The target was a putative N-acetyltransferase from Burkholderiales.

Target sequence: MPSRLRITPLRPQHLDELAAVLRHPAVYEHIGGNVPSAAEFRLGLERALAGPPAGQRWFQYLVRHADSRTMLGRLEATVVGRVAEVAFLFAPAVWGNGYASEGLAWLHDELRREAGDVDFWATTLPANRRCQALLRRAGYVEVPPAVAPVLQSYDAGDLVFHRAGRPPASGAAT

Starting minibinder sequence: MTEAERLAARLRAILRLYLRGYMGHEQFRQEMREAMREFRGDLDPIIDALARRFGPSAREELEENRP

Predicted complex (target, then binder):
Amino acid sequence: MPSRLRITPLRPQHLDELAAVLRHPAVYEHIGGNVPSAAEFRLGLERALAGPPAGQRWFQYLVRHADSRTMLGRLEATVVGRVAEVAFLFAPAVWGNGYASEGLAWLHDELRREAGDVDFWATTLPANRRCQALLRRAGYVEVPPAVAPVLQSYDAGDLVFHRAGRPPASGAAT
Amino acid sequence: MTEAERLAARLRAILRLYLRGYMGHEQFRQEMREAMREFRGDLDPIIDALARRFGPSAREELEENRP
Repeated sequence: MPSRLRITPLRPQHLDELAAVLRHPAVYEHIGGNVPSAAEFRLGLERALAGPPAGQRWFQYLVRHADSRTMLGRLEATVVGRVAEVAFLFAPAVWGNGYASEGLAWLHDELRREAGDVDFWATTLPANRRCQALLRRAGYVEVPPAVAPVLQSYDAGDLVFHRAGRPPASGAAT
Repeated sequence: MTEAERLAARLRAILRLYLRGYMGHEQFRQEMREAMREFRGDLDPIIDALARRFGPSAREELEENRP
């Protein structure tokens, strides 16, 4: 099946259009901030696009519908060693269509190509049930924070989710 | 948790949102200054740890917002 999504690297010329769909109270409900002004949204993402600190790789993507070109949202990852932390934000108007799940699947494949042998990690608040359900459908398993590697996104009280980058070698133990 | 550990965790959460483009600069400065305003201990070890985690641009932001 051809993909419903057109996913490209995020560039500064996309930021005003992206702001129009992501500057919404529902998007910011579980990420701890007020909705930024349009100017602050643009400046914030321009700062993120300027690049990571040493020892990290940042991946930033724009998501559009393949046919209509409608702006849908963004995907991102932070890679440190074998740890790939993923995040995604989609416009509330397009929630419930499976776009975030499809985008996350694309991101897993892209990170295998671009970052090699990594495992996938995500953090989310206990109150963010939509994100938890999406992660579980995408094959993530909740793990205790105590067994997680150092995660750039982790804050006290977050849930931690893990998905192996490669399945274990075939063959039963025993 | 100690008061220093609590502040470090709060500053880390604010920096994460800001540096990843989820929080605007005005809100970021307000949150950083509010978080640091009431802390009476030594900020230097906290700033050093956060700068190691997030890089030299984070150090510049932390130093600019020190009380």

All structures and outcomes described here were computed, with the effect of each swap inferred from a modelled interface rather than measured.

## Design 1: A8E

The swap A8E put an acidic side chain in place of Ala8, in the binder's first helix. The starting design, the first incumbent, could not be placed reliably on the target, so Ala8 had no known partner. Predicted binding was essentially unchanged. The placement remained uncertain, and the swap was dropped.

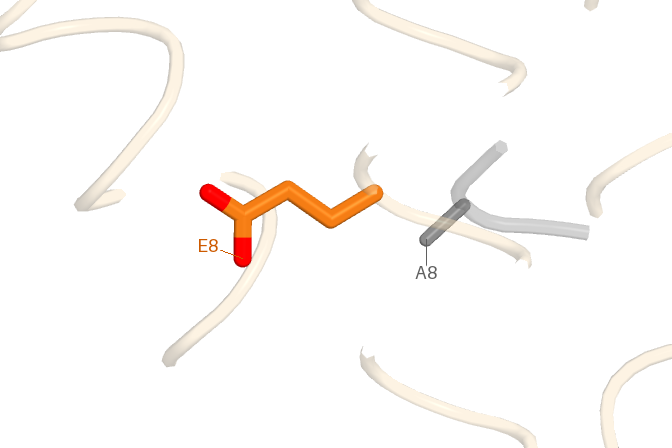
The A8E swap, with the old side chain in gray and the new in orange; target residues, blue in these close-ups, lie too far away to appear. In every panel, a dashed line is a polar contact in that particular model; the text follows the consensus of the predictions, so the two can differ.

## Design 2: R53P

R53P replaced Arg53 in the third helix, another residue with no assignable contacts. The swap was predicted to weaken binding, although neither design had a dependable position on the target. Proline lacks the backbone NH that helices use for hydrogen bonding, so it may have disturbed the fold.

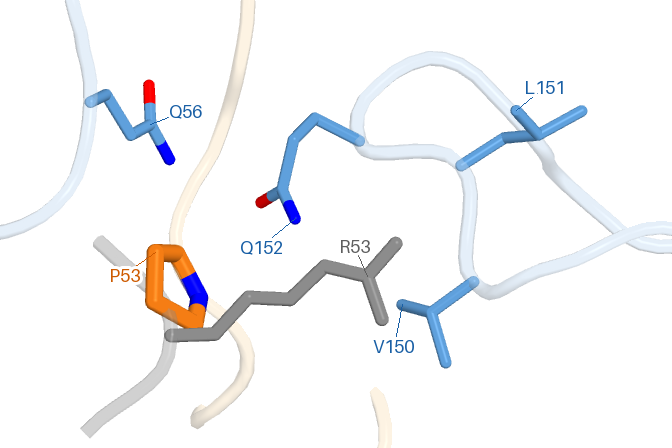
R53P, shown with target residues Gln56, Val150, Leu151 and Gln152.

## Design 3: M23E and G24D

M23E and G24D introduced adjacent acids into the loop after the first helix, where the partners of Met23 and Gly24 were unknown. Together they were predicted to weaken binding, and the complex stayed ill defined. Neighbouring negative charges and the loss of a flexible glycine could each strain a turn, but no contact supported either explanation.

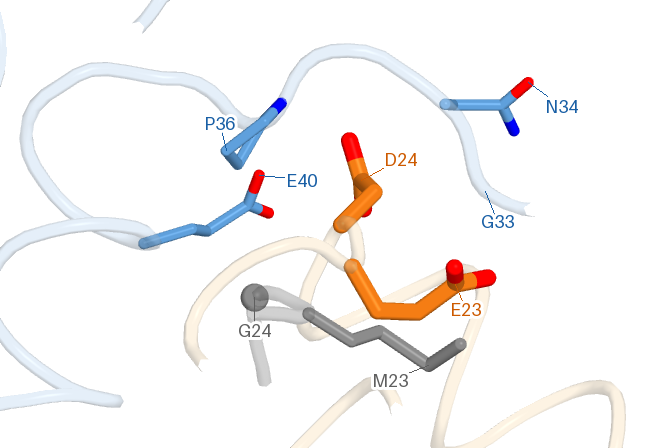
M23E and G24D, shown with target residues Gly33, Asn34, Pro36 and Glu40.

## Design 4: Y18F and Y22V

Y18F removed a hydroxyl from the first helix, and Y22V exchanged a loop tyrosine for a small branched side chain. Neither tyrosine had established contacts. Weaker binding was predicted, again without a trustworthy arrangement of the two proteins. Both swaps gave up a hydrogen-bonding group, but their effects could not be separated.

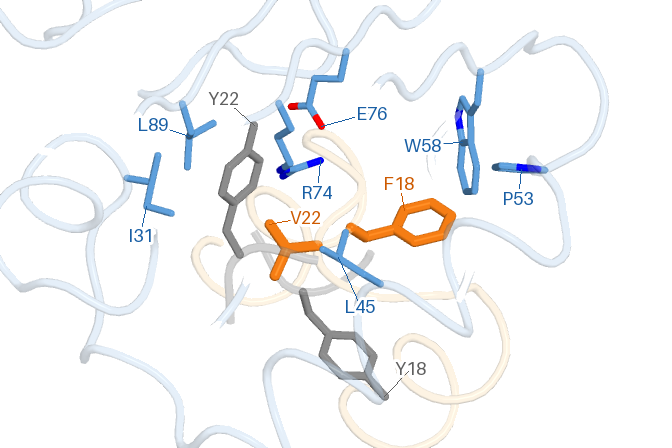
Y18F and Y22V, shown with target residues including Ile31, Trp58, Glu76 and Leu89.

## Design 5: L19F and Y22Q

L19F enlarged Leu19 in the first helix, while Y22Q traded the loop's aromatic ring for an amide. What the original residues touched was unresolved. The pair was predicted to weaken binding. This design also failed to settle on the target, leaving no structural explanation.

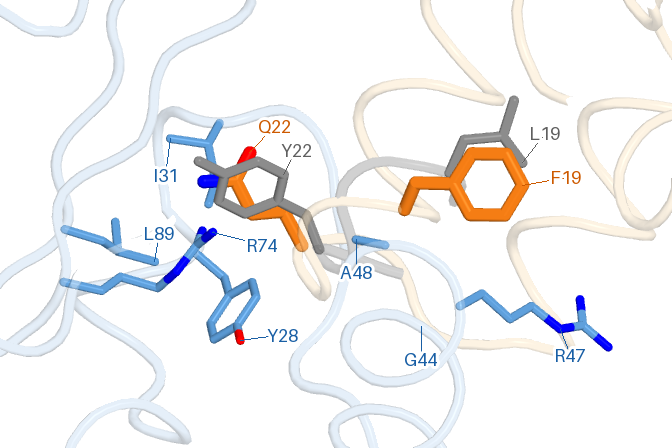
L19F and Y22Q, shown with target residues including Tyr28, Ile31, Arg47 and Ala48.

## Design 6: R20Y and E26Q

R20Y and E26Q neutralized Arg20 in the first helix and Glu26 in the second, neither of which had an identified partner. The prediction was for weaker binding. With the binder's position still in doubt, the loss could not be traced to either swap.

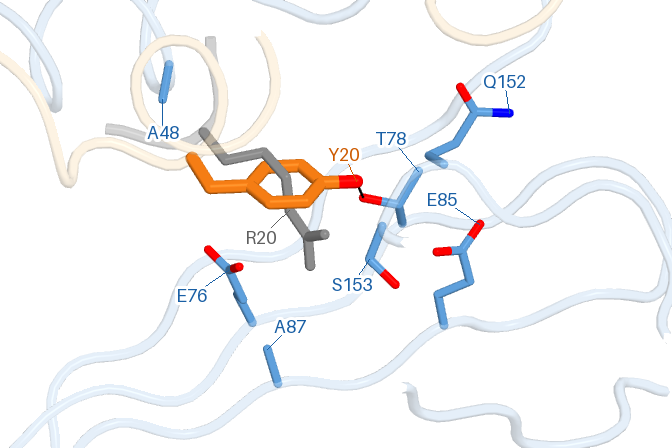
R20Y, shown with target residues including Glu76, Thr78, Gln152 and Ser153.

## Design 7: G24V

G24V changed only the loop residue Gly24, whose contacts were unknown. It was predicted to weaken binding, though the docking remained unreliable. Glycine can adopt backbone angles that valine and aspartate reach less easily, so a need for flexibility would fit both this design and the earlier one containing G24D.

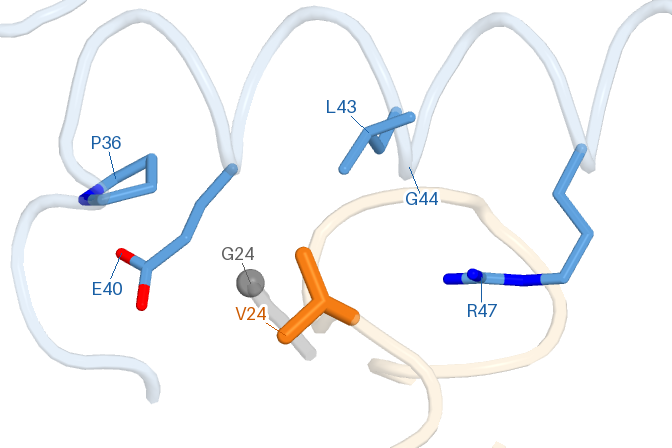
G24V, shown with target residues Pro36, Glu40, Leu43, Gly44 and Arg47.

## Design 8: R20Y and E26S

R20Y was next paired with E26S, which shortened the side chain in the second helix. Arg20 and Glu26 still had no assigned partners. This combination was predicted to weaken binding and gave no credible complex. The two designs containing Tyr20 cast suspicion on it, but both had also lost Glu26.

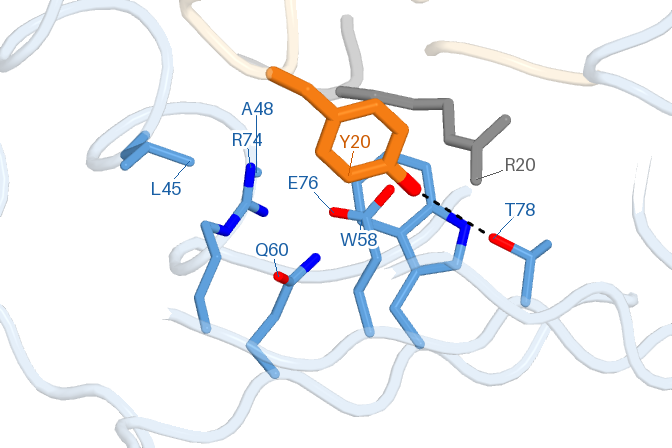
R20Y, shown with target residues including Trp58, Arg74, Glu76 and Thr78.

## Design 9: R16F and Q27E

R16F placed an aromatic ring in the first helix, and Q27E added a negative charge to the second. Neither Arg16 nor Gln27 had known contacts. The swaps were predicted to strengthen binding greatly, and this design became the incumbent.

The binder now had a well-defined position. Phe16 lay against the target's Gln152 and Ser153, while Glu27 rested on the target's Asn34. A flat, rigid ring can cover a stretch of loop with less loss of freedom than an arginine, which may have helped seat the helix. This comparison alone could not divide the credit between the swaps.

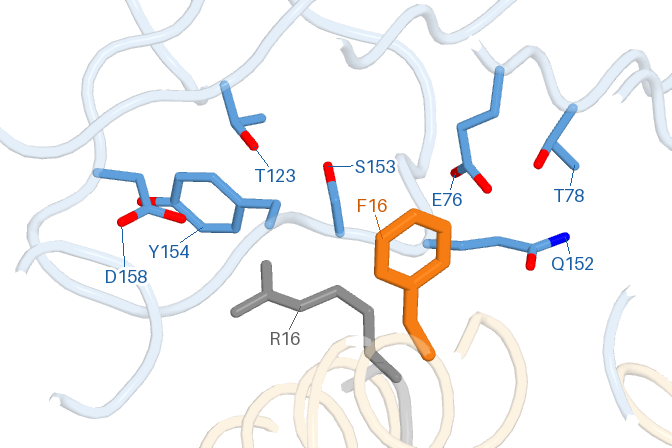
R16F, shown with target residues including Gln152, Ser153 and Tyr154.

## Design 10: E27R

E27R reversed the charge of Glu27, which touched the target's Asn34 from the second helix. The reversal was predicted to weaken binding, so Glu27 stayed. Arg27 left Asn34 and lay against the target's Gly32, hydrogen bonding to its backbone. Elsewhere, the binder's Arg20 lost a hydrogen bond to the target's Gln152. The new bond apparently did not repay those losses.

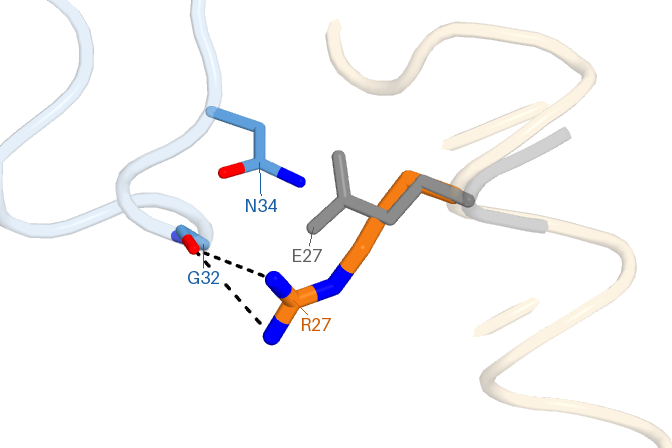
E27R, shown with target residues Gly32 and Asn34.

## Design 11: E31N

E31N substituted a shorter, neutral side chain for Glu31, a residue in the second helix that made no persistent contact with the target. The swap was predicted to strengthen binding and was carried into the new incumbent. Asn31 had no lasting partner either, so its contacts did not explain the gain. Removing a charge one helical turn from Glu27 may have acted indirectly.

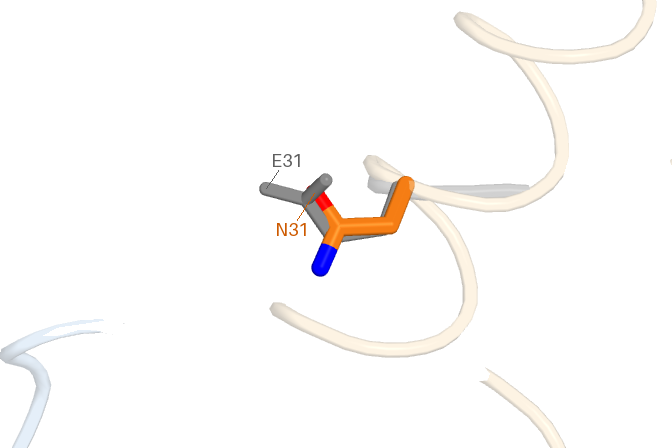
E31N, with no target residue near enough to be drawn.

## Design 12: Y18I and E27Q

Y18I and E27Q altered two contact points. In the first helix, Tyr18 lay along the target's Arg47 and hydrogen bonded to it through both side chain and backbone. In the second, Glu27 touched and hydrogen bonded to the target's Asn34. The pair was predicted to weaken binding and was set aside.

Gln27 preserved the Asn34 interactions, whereas Ile18 only grazed the target's Gly44 and Arg47. The binder's Leu19 lost its backbone hydrogen bond to the target's Ala48, and its Arg20 no longer nestled against the target's Glu76. Two new links did not compensate: a hydrogen bond from the binder's His25 backbone to the target's Glu40, and a salt bridge from the binder's Glu61 to Arg47. Losing the tyrosine, whose ring and hydroxyl both suit an arginine partner, was the likelier cause, though it was not tested alone.

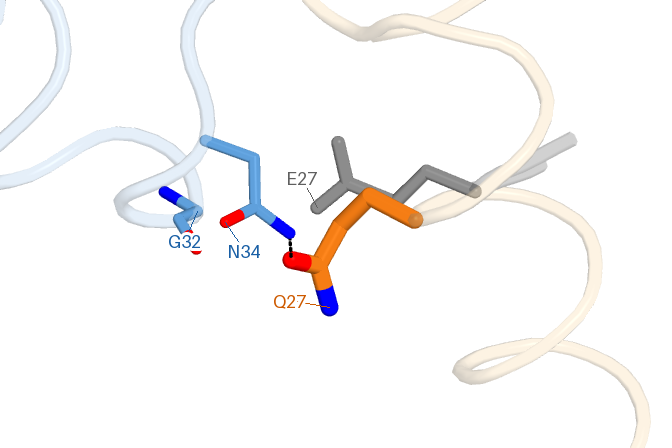
E27Q, shown with target residues Gly32 and Asn34.

## Design 13: R20M and Y22Q

R20M and Y22Q changed two residues that shared the target's Glu76. Arg20, at the end of the first helix, formed a salt bridge with it and lay against the target's Trp58 and Thr78. It also hydrogen bonded to the target's Thr78 and Gln152 and, through its backbone, to Arg74. Tyr22, in the loop, hydrogen bonded to Glu76 and pressed against the target's Ile31 and Leu89.

Binding was predicted to weaken sharply, and the binder no longer held a definite position. Methionine could not reproduce arginine's polar network, and glutamine offered less nonpolar surface than tyrosine. Either loss, or both, could have undone the interface.

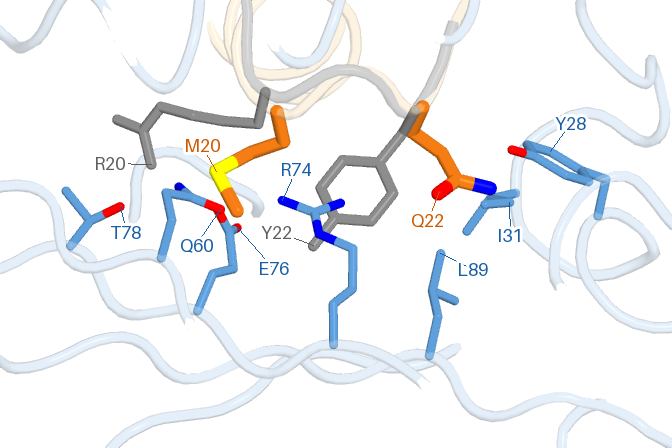
R20M and Y22Q laid onto the earlier design's pose, with target residues including Ile31, Glu76, Thr78 and Leu89.

## Design 14: F16R and R53E

F16R restored the original arginine in the first helix, and R53E reversed a charge in the third. Phe16 had covered the target's Gln152 and Ser153. Arg53 had also touched Gln152, while its backbone hydrogen bonded to the target's Gln56. The two swaps were predicted to weaken binding greatly, and the incumbent stood. The binder's placement became uncertain again, as in every design with Arg16. That pattern pointed to the missing ring, but this design alone could not exclude Glu53.

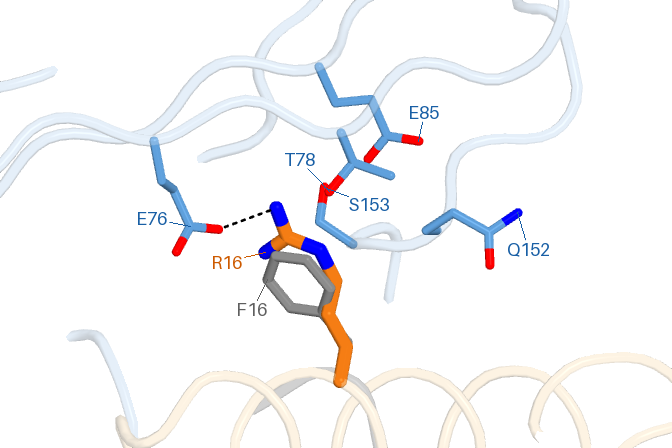
F16R, shown with target residues Glu76, Thr78, Glu85, Gln152 and Ser153.

## Design 15: E27Y

E27Y put an aromatic side chain in place of Glu27, the hydrogen-bonding partner of the target's Asn34. Predicted binding held about level, and Glu27 was retained.

Tyr27 touched both Asn34 and the target's Gly32, hydrogen bonding to the latter's backbone. The binder's Leu19 gained contact with the target's Arg47 but lost its backbone bond to Ala48. Position 27 thus seemed not to require a negative charge. Unlike arginine, tyrosine kept contact with Asn34, which may explain why it was tolerated.

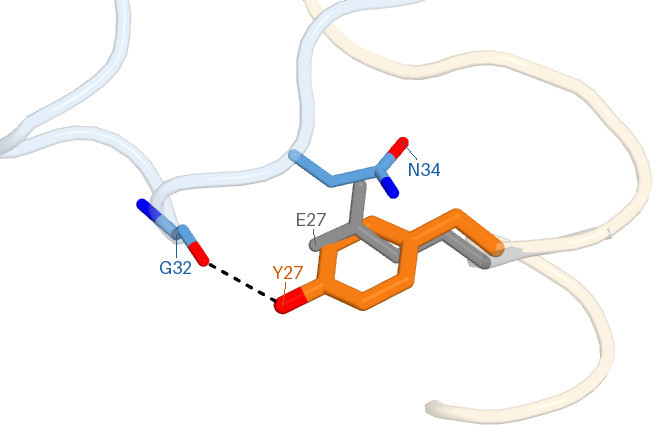
E27Y, shown with target residues Gly32 and Asn34.

## Design 16: R10M

R10M removed the charge from Arg10, which reached from the first helix to lie against the target's Asp155 in a salt bridge. This single swap was predicted to weaken binding severely and was discarded.

Met10 found no stable partner. The binder's Arg20 also lost its backbone hydrogen bond to the target's Arg74, although Arg53 gained a hydrogen bond to the target's Gln152. Methionine is long and flexible but cannot pair with a carboxylate, suggesting that the salt bridge anchored this part of the helix.

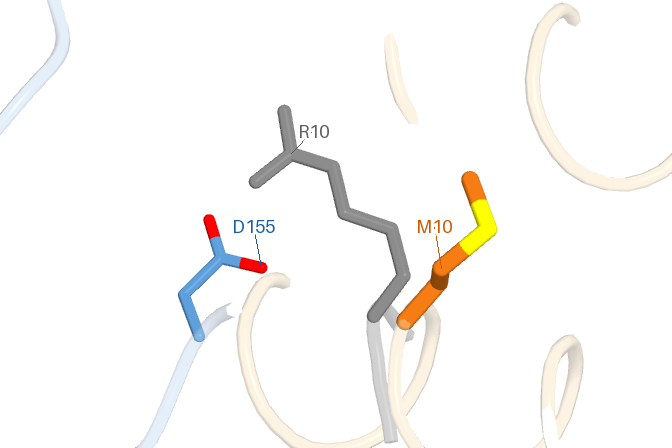
R10M, shown with target residue Asp155.

## Design 17: R53E

R53E was made on its own, replacing the arginine that touched the target's Gln152 and bonded through its backbone to the target's Gln56. The swap was predicted to strengthen binding, and the design became the incumbent.

Glu53 kept the backbone bond and added a hydrogen bond to Gln152, whose amide is a natural donor for a carboxylate. That bond may have contributed to the gain, which came even though the binder's Arg20 lost its salt bridge to the target's Glu76. The result also clarified design 14, which differed from this one only by F16R: its collapse could now be assigned to the loss of Phe16.

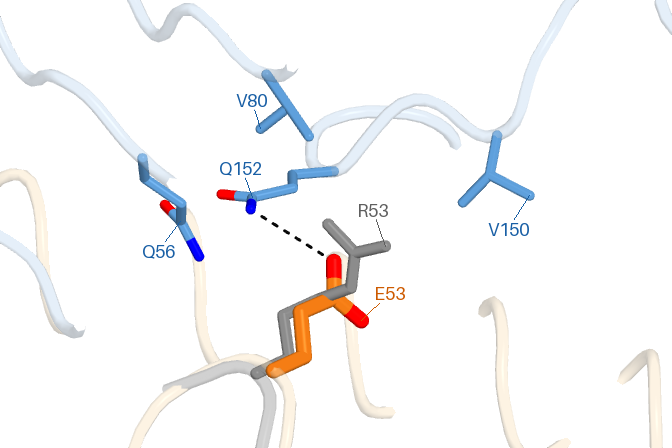
R53E, shown with target residues Gln56, Val80, Val150 and Gln152.

## What the predictions favored

The best design overall was design 17, which carried R16F, Q27E, E31N and R53E. It had a well-defined modelled interface and was predicted to bind far more strongly than the start.

Final sequence: MTEAERLAARLRAILFLYLRGYMGHEEFRQNMREAMREFRGDLDPIIDALAREFGPSAREELEENRP

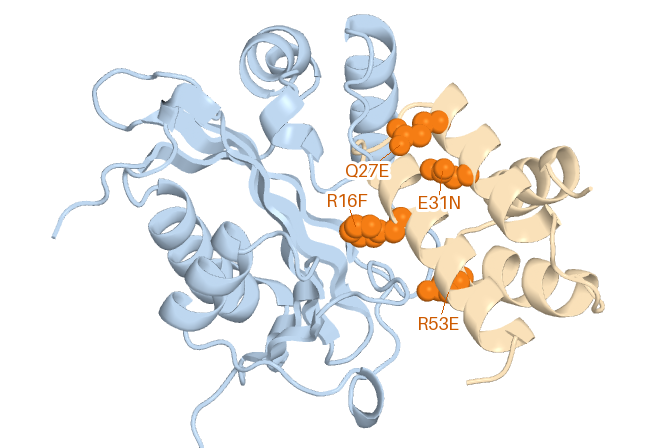
The whole final complex, with the target in pale blue, the binder in pale orange and the side chains that differ from the start as orange spheres.

The predictions favored a binder that gripped the target's loop from Val150 to Asp155. The clearest needs were an aromatic ring at binder position 16, against Gln152 and Ser153, and a positive side chain at position 10, paired with Asp155. Glutamate was preferred to arginine at position 53, where it hydrogen bonded to Gln152. The binder's Arg12, Ala13 and Phe54 also touched this loop, but were never varied.

Along the rest of the interface, the predictions favored keeping the binder's Arg20 and Tyr22 around the target's Glu76, its Tyr18 against the target's Arg47, and its Leu19 backbone bonded to the target's Ala48. These residues were changed only in pairs of swaps, so their individual worth remained uncertain. Binder position 27 accepted glutamate or tyrosine beside the target's Asn34, and asparagine was preferred to glutamate at position 31 despite making no steady contact.

The swaps to avoid were those that stripped the charge from position 10, put arginine at 16 or 27, or replaced Arg20 and Tyr22 together. On weaker evidence, the predictions also disfavored proline at 53 and valine in place of the loop's Gly24.